The starting design is a helical minibinder of 94 residues, modelled against the sulfur carrier subunit of molybdopterin synthase from Alphaproteobacteria.

Target sequence: MITCVYFAWVREGIGCESETIAPPADCTSLADIIHWLKGQSPGHHRVLADPSALRFAINLDHATLESPIREGDELAIFPPITGG

Starting design: HSIKEELEELIERNEEMFRKFGLDYLYNKIMEAVDSGDLEGMEEVMEELEYIKKEASKDDDEDSKRFVDIIEMILFLVKMYYKEVKKEKEKAKQ

Folding the sequences together gives this model.
Amino acid sequence: MITCVYFAWVREGIGCESETIAPPADCTSLADIIHWLKGQSPGHHRVLADPSALRFAINLDHATLESPIREGDELAIFPPITGG
Amino acid sequence: HSIKEELEELIERNEEMFRKFGLDYLYNKIMEAVDSGDLEGMEEVMEELEYIKKEASKDDDEDSKRFVDIIEMILFLVKMYYKEVKKEKEKAKQ
């Protein structure tokens, strides 16, 4: 189980503040999780279509699409504040 | 941009909202703790932000909802920055 936390327009587009997900066991990187999440609803697909427009954190540490993700992790998805 | 820079920008962009809710003191406290990397100050700020989030969540009006969203993002970024500064200070003691 992985806990996802969403902020700002990510929250609005997905439609919830947080959710607990049970992705397939072969989803071991953040990229895998994002790809799987895009299939969960039209809101997920729309918000996550361009991951370069987003910031990610795993357990409060900055994360990239190559970052490993494990059972029990907390994934935060939020927009960049400064546009960088 | 660093977590510090993004956090400061988010707080500064929302100064009017803090003033609207009578929280200028908290705005200043957050900015001071972040600017100086004051771990104890950030801990106090996190506790105050949690309390304000809870209280503002009791209102359903649009301004209160927007303020809660802003507070949650600030709180999250403060937590990230706190962790970063704590790691840096622990590494410096080696």
């Amino acid at each position: 189980m992985i806990t996802c936390v969403y902020f700002a327009w990510v929250r609005e587009g997905i439609g919830c503040e947080s959710e607990t997900i049970a992705p397939p066991a072969d989803c071991t990187s953040l990229a895998d999780i994002i790809h799987w999440l895009k299939g969960q609803s039209p809101g997920h697909h729309r918000v996550l279509a361009d991951p370069s427009a987003l910031r990610f954190a795993i357990n409060l540490d900055h994360a990239t699409l190559e970052s490993p993700i494990r059972e029990g992790d907390e994934l935060a998805i939020f927009p960049p504040i400064t546009g960088g | 941009h660093s977590i510090k820079e993004e956090l400061e920008e988010l707080i500064e962009r929302n100064e009017e909202m803090f003033r609207k809710f009578g929280l200028d003191y908290l705005y200043n406290k957050i900015m001071e703790a972040v600017d100086s990397g004051d771990l104890e100050g950030m801990e106090e700020v996190m506790e105050e932000l949690e309390y304000i989030k809870k209280e503002a969540s009791k209102d359903d009006d649009e301004d209160s909802k927007r303020f809660v969203d802003i507070i949650e993002m600030i709180l999250f970024l403060v937590k990230m920055y706190y962790k970063e500064v704590k790691k840096e200070k622990e590494k410096a003691k080696q």

The binder's helix 4 lays M73, F76, K79 and M80 across a nonpolar patch that includes the target's F7, A57, L60, A76 and F78. At one end, binder D69 and E72 form salt bridges with target R11, and at the other, binder K83 and K87 pair with target D61. Helix 1 meets the target's tail around I81 and T82, while its E6 pairs with target R55.

All structures and binding outcomes here are computed, and none has been checked by experiment. Each variant edits the best design so far, called the template, and edits always refer to binder positions.

## Variant 1: F76H and K79M

Predicted binding for F76H with K79M is weaker than for the template. Histidine keeps the phenylalanine's contacts with target F7, L60 and A76 but loses A57 and F78, while methionine rests on target L60 as lysine did. A polar ring may suit this greasy patch poorly, though the paired edits cannot be separated.

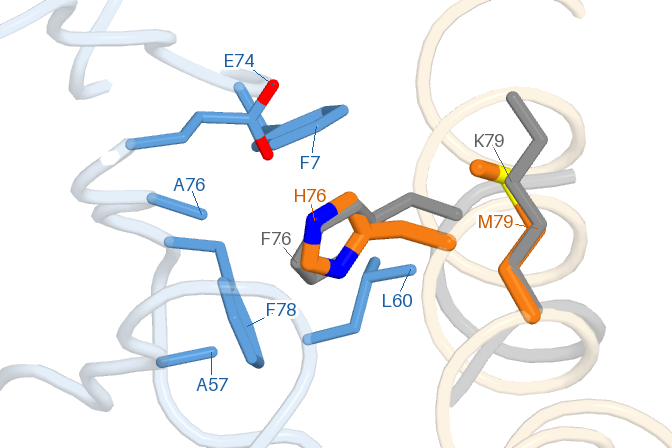
F76H and K79M near target F7, A57, L60 and F78, with old side chains gray, new ones orange and target residues blue. Dashes in these pictures mark polar contacts in a single prediction; the text goes by what most predictions agree on, which may be fewer bonds.

## Variant 2: E72Q and M80I

With E72Q and M80I, the modelled hold on the target is far looser. The binder has no reliable placement, so new contacts cannot be read. Glutamine removes the charge that paired with target R11, and isoleucine puts a branched side chain where methionine reached target A57 and L60. Either could be responsible.

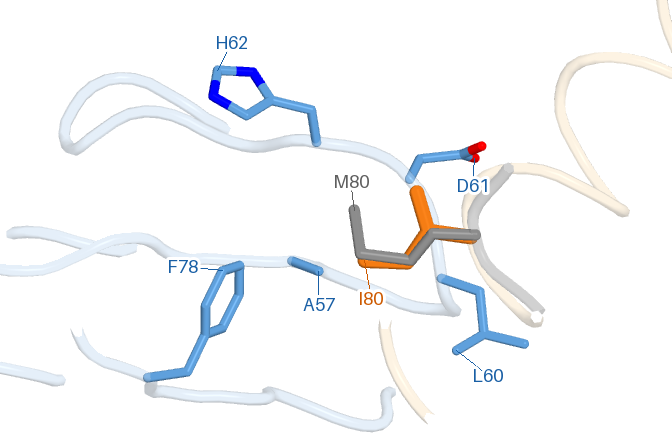
M80I beside target A57, L60 and F78.

## Variant 3: R13K and F76I

In a word, the prediction for R13K with F76I is neutral. Lysine loses arginine's hydrogen bond to the backbone of target I81, and isoleucine packs only against target F7. Binder L77 and M80 pick up target I81 and F78 respectively, which may compensate. The template stays.

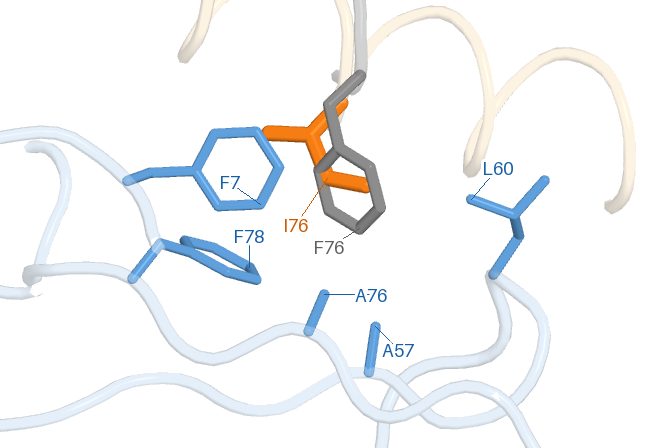
F76I among target F7, A57, L60, A76 and F78.

## Variant 4: L77W and K79I

The computed verdict on L77W with K79I is sharply reduced binding. Originally, L77 just grazes target F78 and I81, and K79 lies against target L60. Tryptophan might be too bulky here, but the variant's position on the target is too uncertain to test that idea.

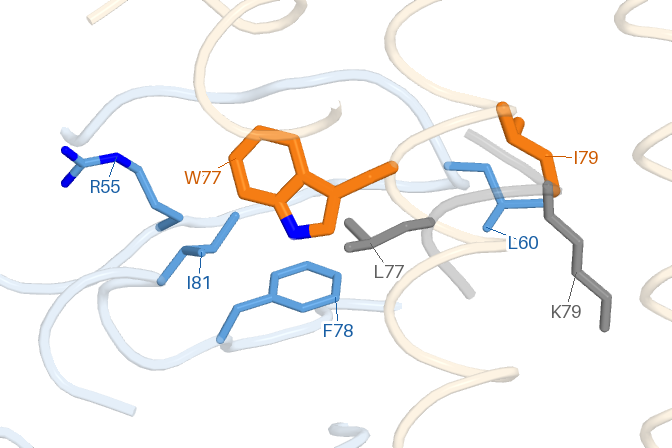
L77W and K79I near target R55, L60, F78 and I81.

## Variant 5: R13E and K83Q

The expected effect of R13E with K83Q is negative. Glutamate gives up the hydrogen bond to the backbone of target I81. Glutamine bonds to the backbone of target N59 and L60 but cannot keep lysine's salt bridge with target D61. Since variant 3 tolerates losing the I81 bond, suspicion falls on the charge changes, at either position or both.

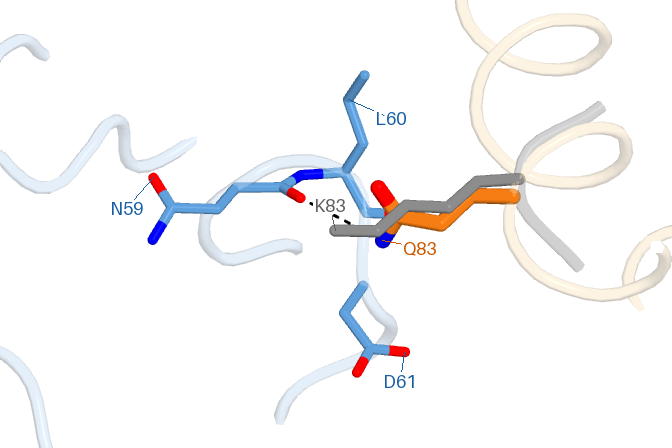
K83Q beside target N59, L60 and D61.

## Variant 6: E72R

Predicted binding for E72R is far stronger than for the template. Glutamate paired with target R11 but sat close to the like-charged target E17. Arginine forms a salt bridge with E17, hydrogen-bonds to the backbone of target Y6 and E17, and packs against F7 and E17. These gains apparently outweigh having a positive charge near R11. When weighing a salt bridge, look at all its charged neighbours. E72R is carried into the new template.

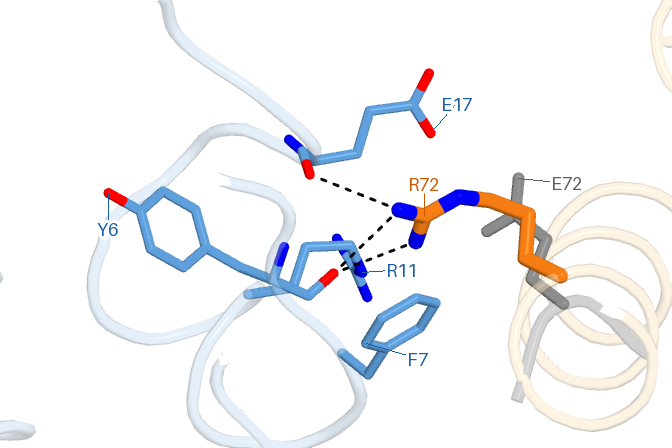
E72R with target Y6, F7, R11 and E17.

## Variant 7: E9N and M73L

E9N with M73L leaves the modelled hold neither firmer nor looser. The shorter asparagine only brushes target T82, where glutamate packed against I81 and T82. Leucine keeps target F7 but loses methionine's reach to F78 and I81. Binder L77 now meets target F78, perhaps making up the difference. Neither edit is kept.

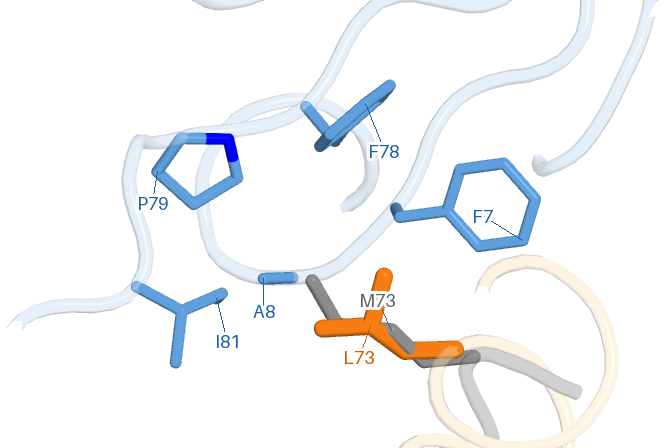
M73L near target F7, F78 and I81.

## Variant 8: L10A and F76H

The prediction for L10A with F76H is much worse. Both leucine and alanine make only glancing contact with target I81. Histidine retains target F7, L60, A76 and F78 and adds a hydrogen bond to E74, so the contacts do not explain the drop. Burying a polar ring may be costly, consistent with variant 1, or losing leucine may loosen the binder's own fold.

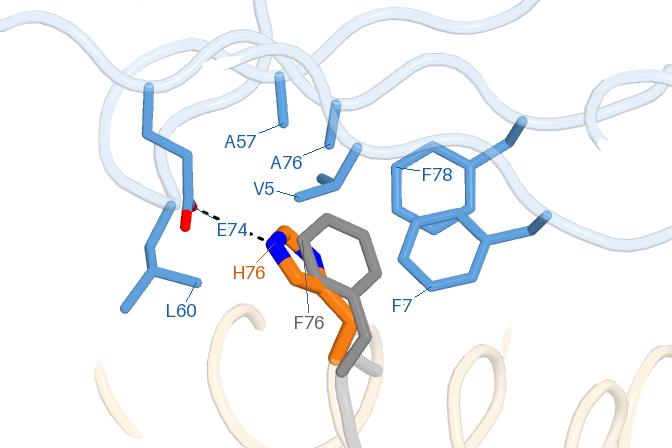
F76H among target F7, L60, E74, A76 and F78.

## Variant 9: D69G

The computed verdict on D69G is essentially unchanged binding. Glycine drops aspartate's salt bridge with target R11 and makes no lasting contact, and the bridge from binder E6 to target R55 also disappears. Such pairs may contribute little because water competes for their charges. The template keeps D69.

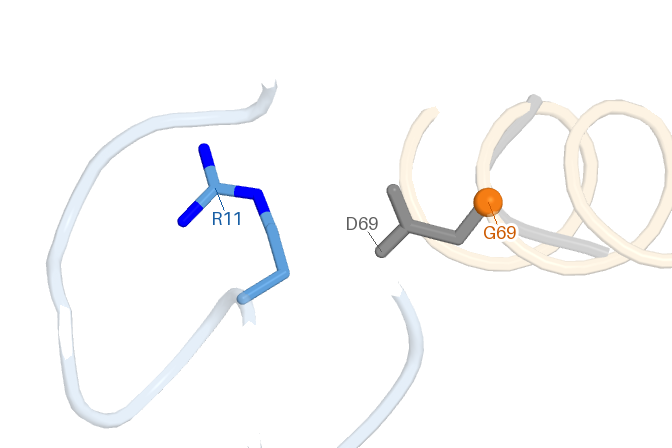
D69G beside target R11.

## Variant 10: E6Y

The expected effect of E6Y is neutral. Glutamate paired with target R55 and bonded to the backbone of I81. Tyrosine instead lies along target F78, P79, P80 and I81, bonding to the backbone of P79. With some neighbouring contacts to the tail also lost, this looks like an even trade, and it is not kept.

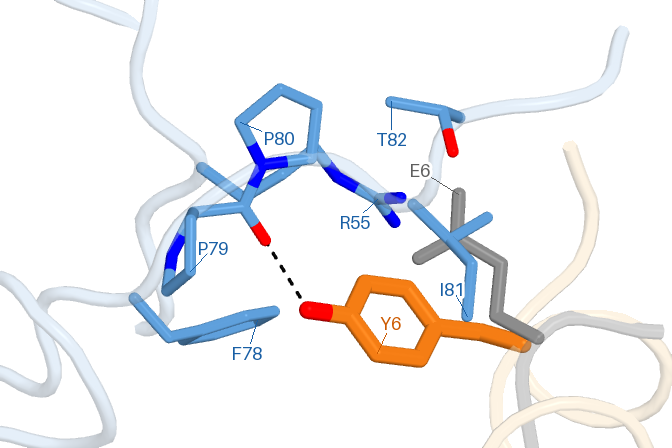
E6Y near target R55, F78, P79, P80 and I81.

## Variant 11: E6L

Predicted binding for E6L is about level with the template. Leucine exchanges glutamate's salt bridge and hydrogen bond for packing against target P80 and I81, while the backbone of binder H1 bonds to target R55. Acidic, aromatic and aliphatic side chains thus fare alike here, and E6 stays.

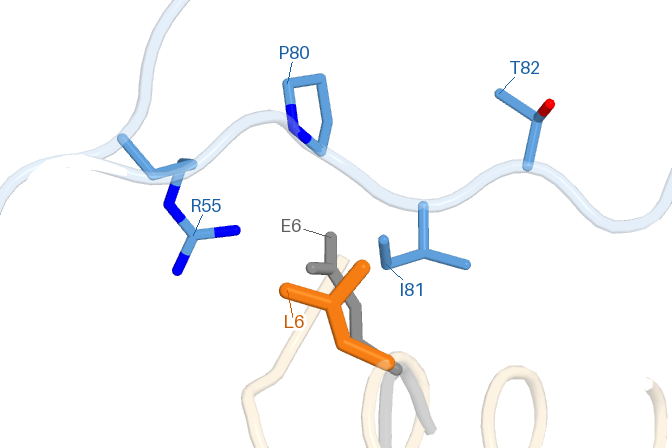
E6L near target R55, P80 and I81.

## Variant 12: M80S

With M80S, the modelled hold is much looser. Methionine packed against target A57 and L60. Serine still touches L60 and bonds to its backbone, but no longer reaches A57. This single edit isolates the position and suggests that a hydrogen bond cannot replace well-fitted nonpolar bulk here.

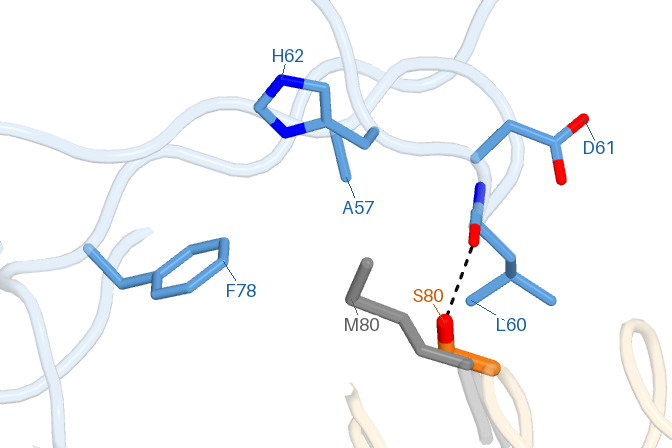
M80S beside target A57 and L60.

## Variant 13: L10K and M80F

The prediction for L10K with M80F is far worse. Lysine packs against target I81, which leucine only skimmed. Phenylalanine keeps target A57 and L60 and extends to D61 and H62, but binder K79 and K83 lose their packing on target L60 and D61 respectively. The rigid ring may crowd this region, or lysine may disturb the fold. More contacts at the edited positions need not mean a better fit.

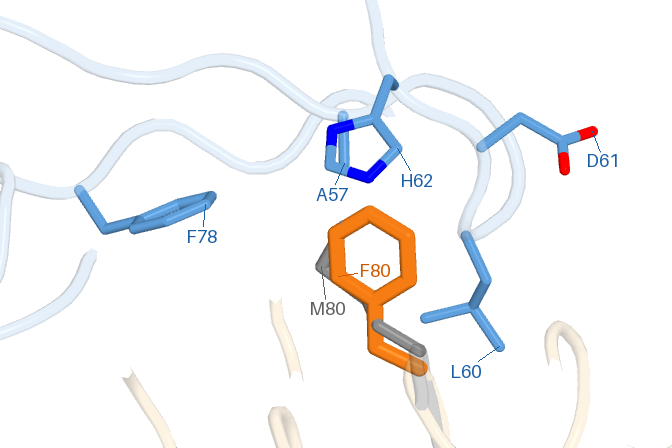
M80F among target A57, L60, D61 and H62.

## Variant 14: M73L and F76L

The computed verdict on M73L with F76L is improved binding. Both positions keep target F7 and F78, and L76 also keeps target A76. Position 73 lets go of target I81 and position 76 of L60, while binder M80 gains target F78. The leucines may let the helix settle more snugly, though the contacts alone do not show why. M73L appeared in a neutral pair earlier, but neither edit is tested alone, so they share the credit. Both join the template.

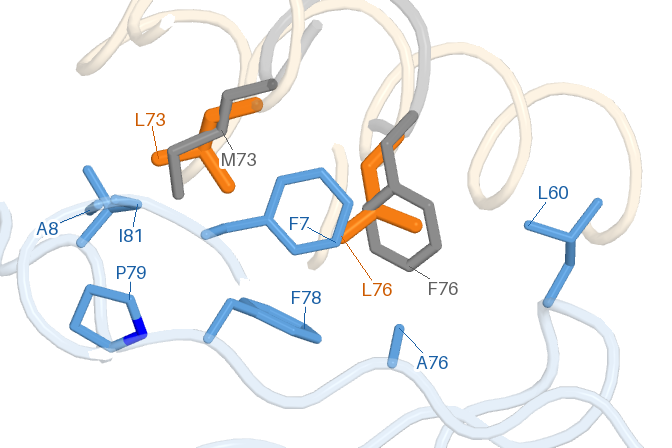
M73L and F76L near target F7, L60, A76, F78 and I81.

## Variant 15: D61S

The expected effect of D61S is neutral. This is the binder's own D61, a loop residue distinct from target D61. Neither aspartate nor serine makes a persistent contact with the target, which fits the outcome. The template is unchanged.

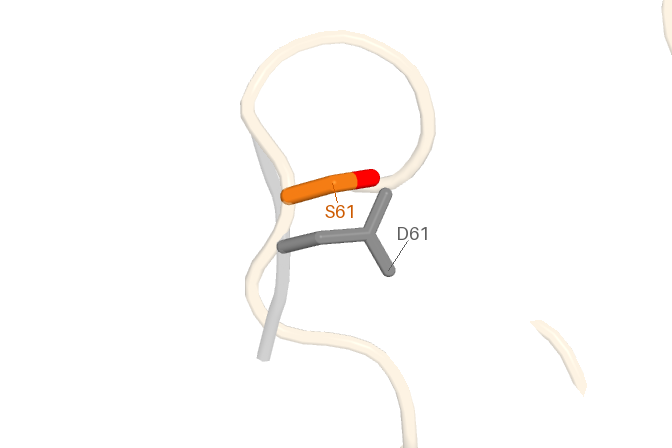
D61S, with no target residue close enough to be drawn.

## Variant 16: E9Q

Predicted binding for E9Q is roughly level with the template. Glutamate packed against target I81, T82 and G83, whereas glutamine keeps only T82. As in variant 7, thinning this contact seems to cost little. The edit is not kept.

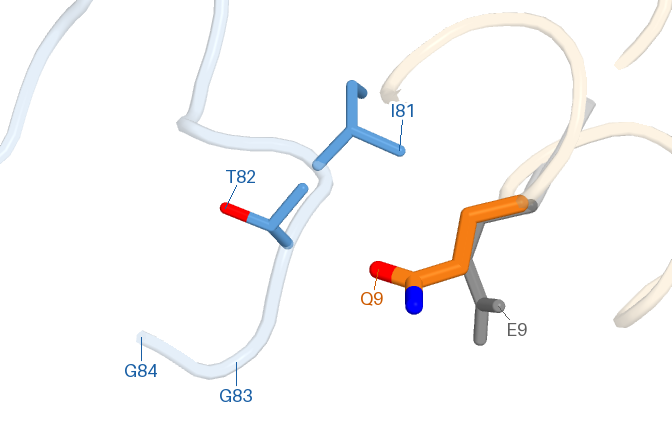
E9Q beside target I81, T82 and G83.

## What the target wants

The best design is variant 14, carrying E72R, M73L and F76L. Its interface is confidently modelled, and it is predicted to bind far better than the start.

Final design: HSIKEELEELIERNEEMFRKFGLDYLYNKIMEAVDSGDLEGMEEVMEELEYIKKEASKDDDEDSKRFVDIIRLILLLVKMYYKEVKKEKEKAKQ

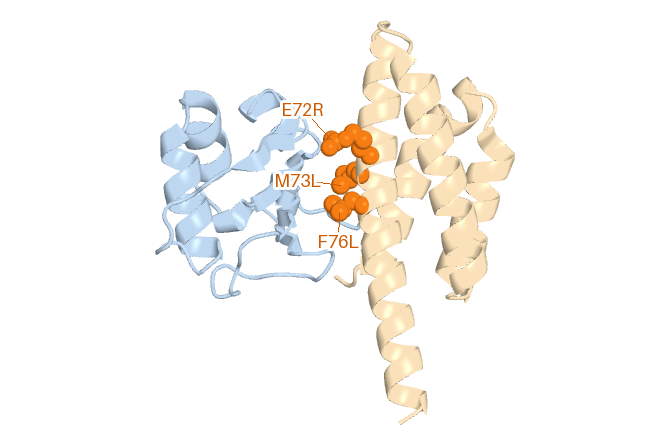
The whole final complex, with the target pale blue, the binder pale orange and side chains that differ from the start as orange spheres.

The predictions favor an interface carried by the binder's helix 4. Position 72 prefers arginine to glutamate, reaching target E17 and the nearby backbone. Positions 73 and 76 do best as a pair of leucines over target F7 and F78. Position 80 favors methionine, long, flexible and nonpolar, against target A57 and L60. Lysine at 83, paired with target D61, is worth keeping on less direct evidence. Binder positions 6, 9, 61 and 69 tolerate the substitutions tried.

The clearest thing to avoid is a small polar side chain such as serine at 80. Histidine at 76, isoleucine or phenylalanine at 80, tryptophan at 77, and replacements for L10 or K79 also call for caution, although each appears only in paired edits with weaker predicted binding.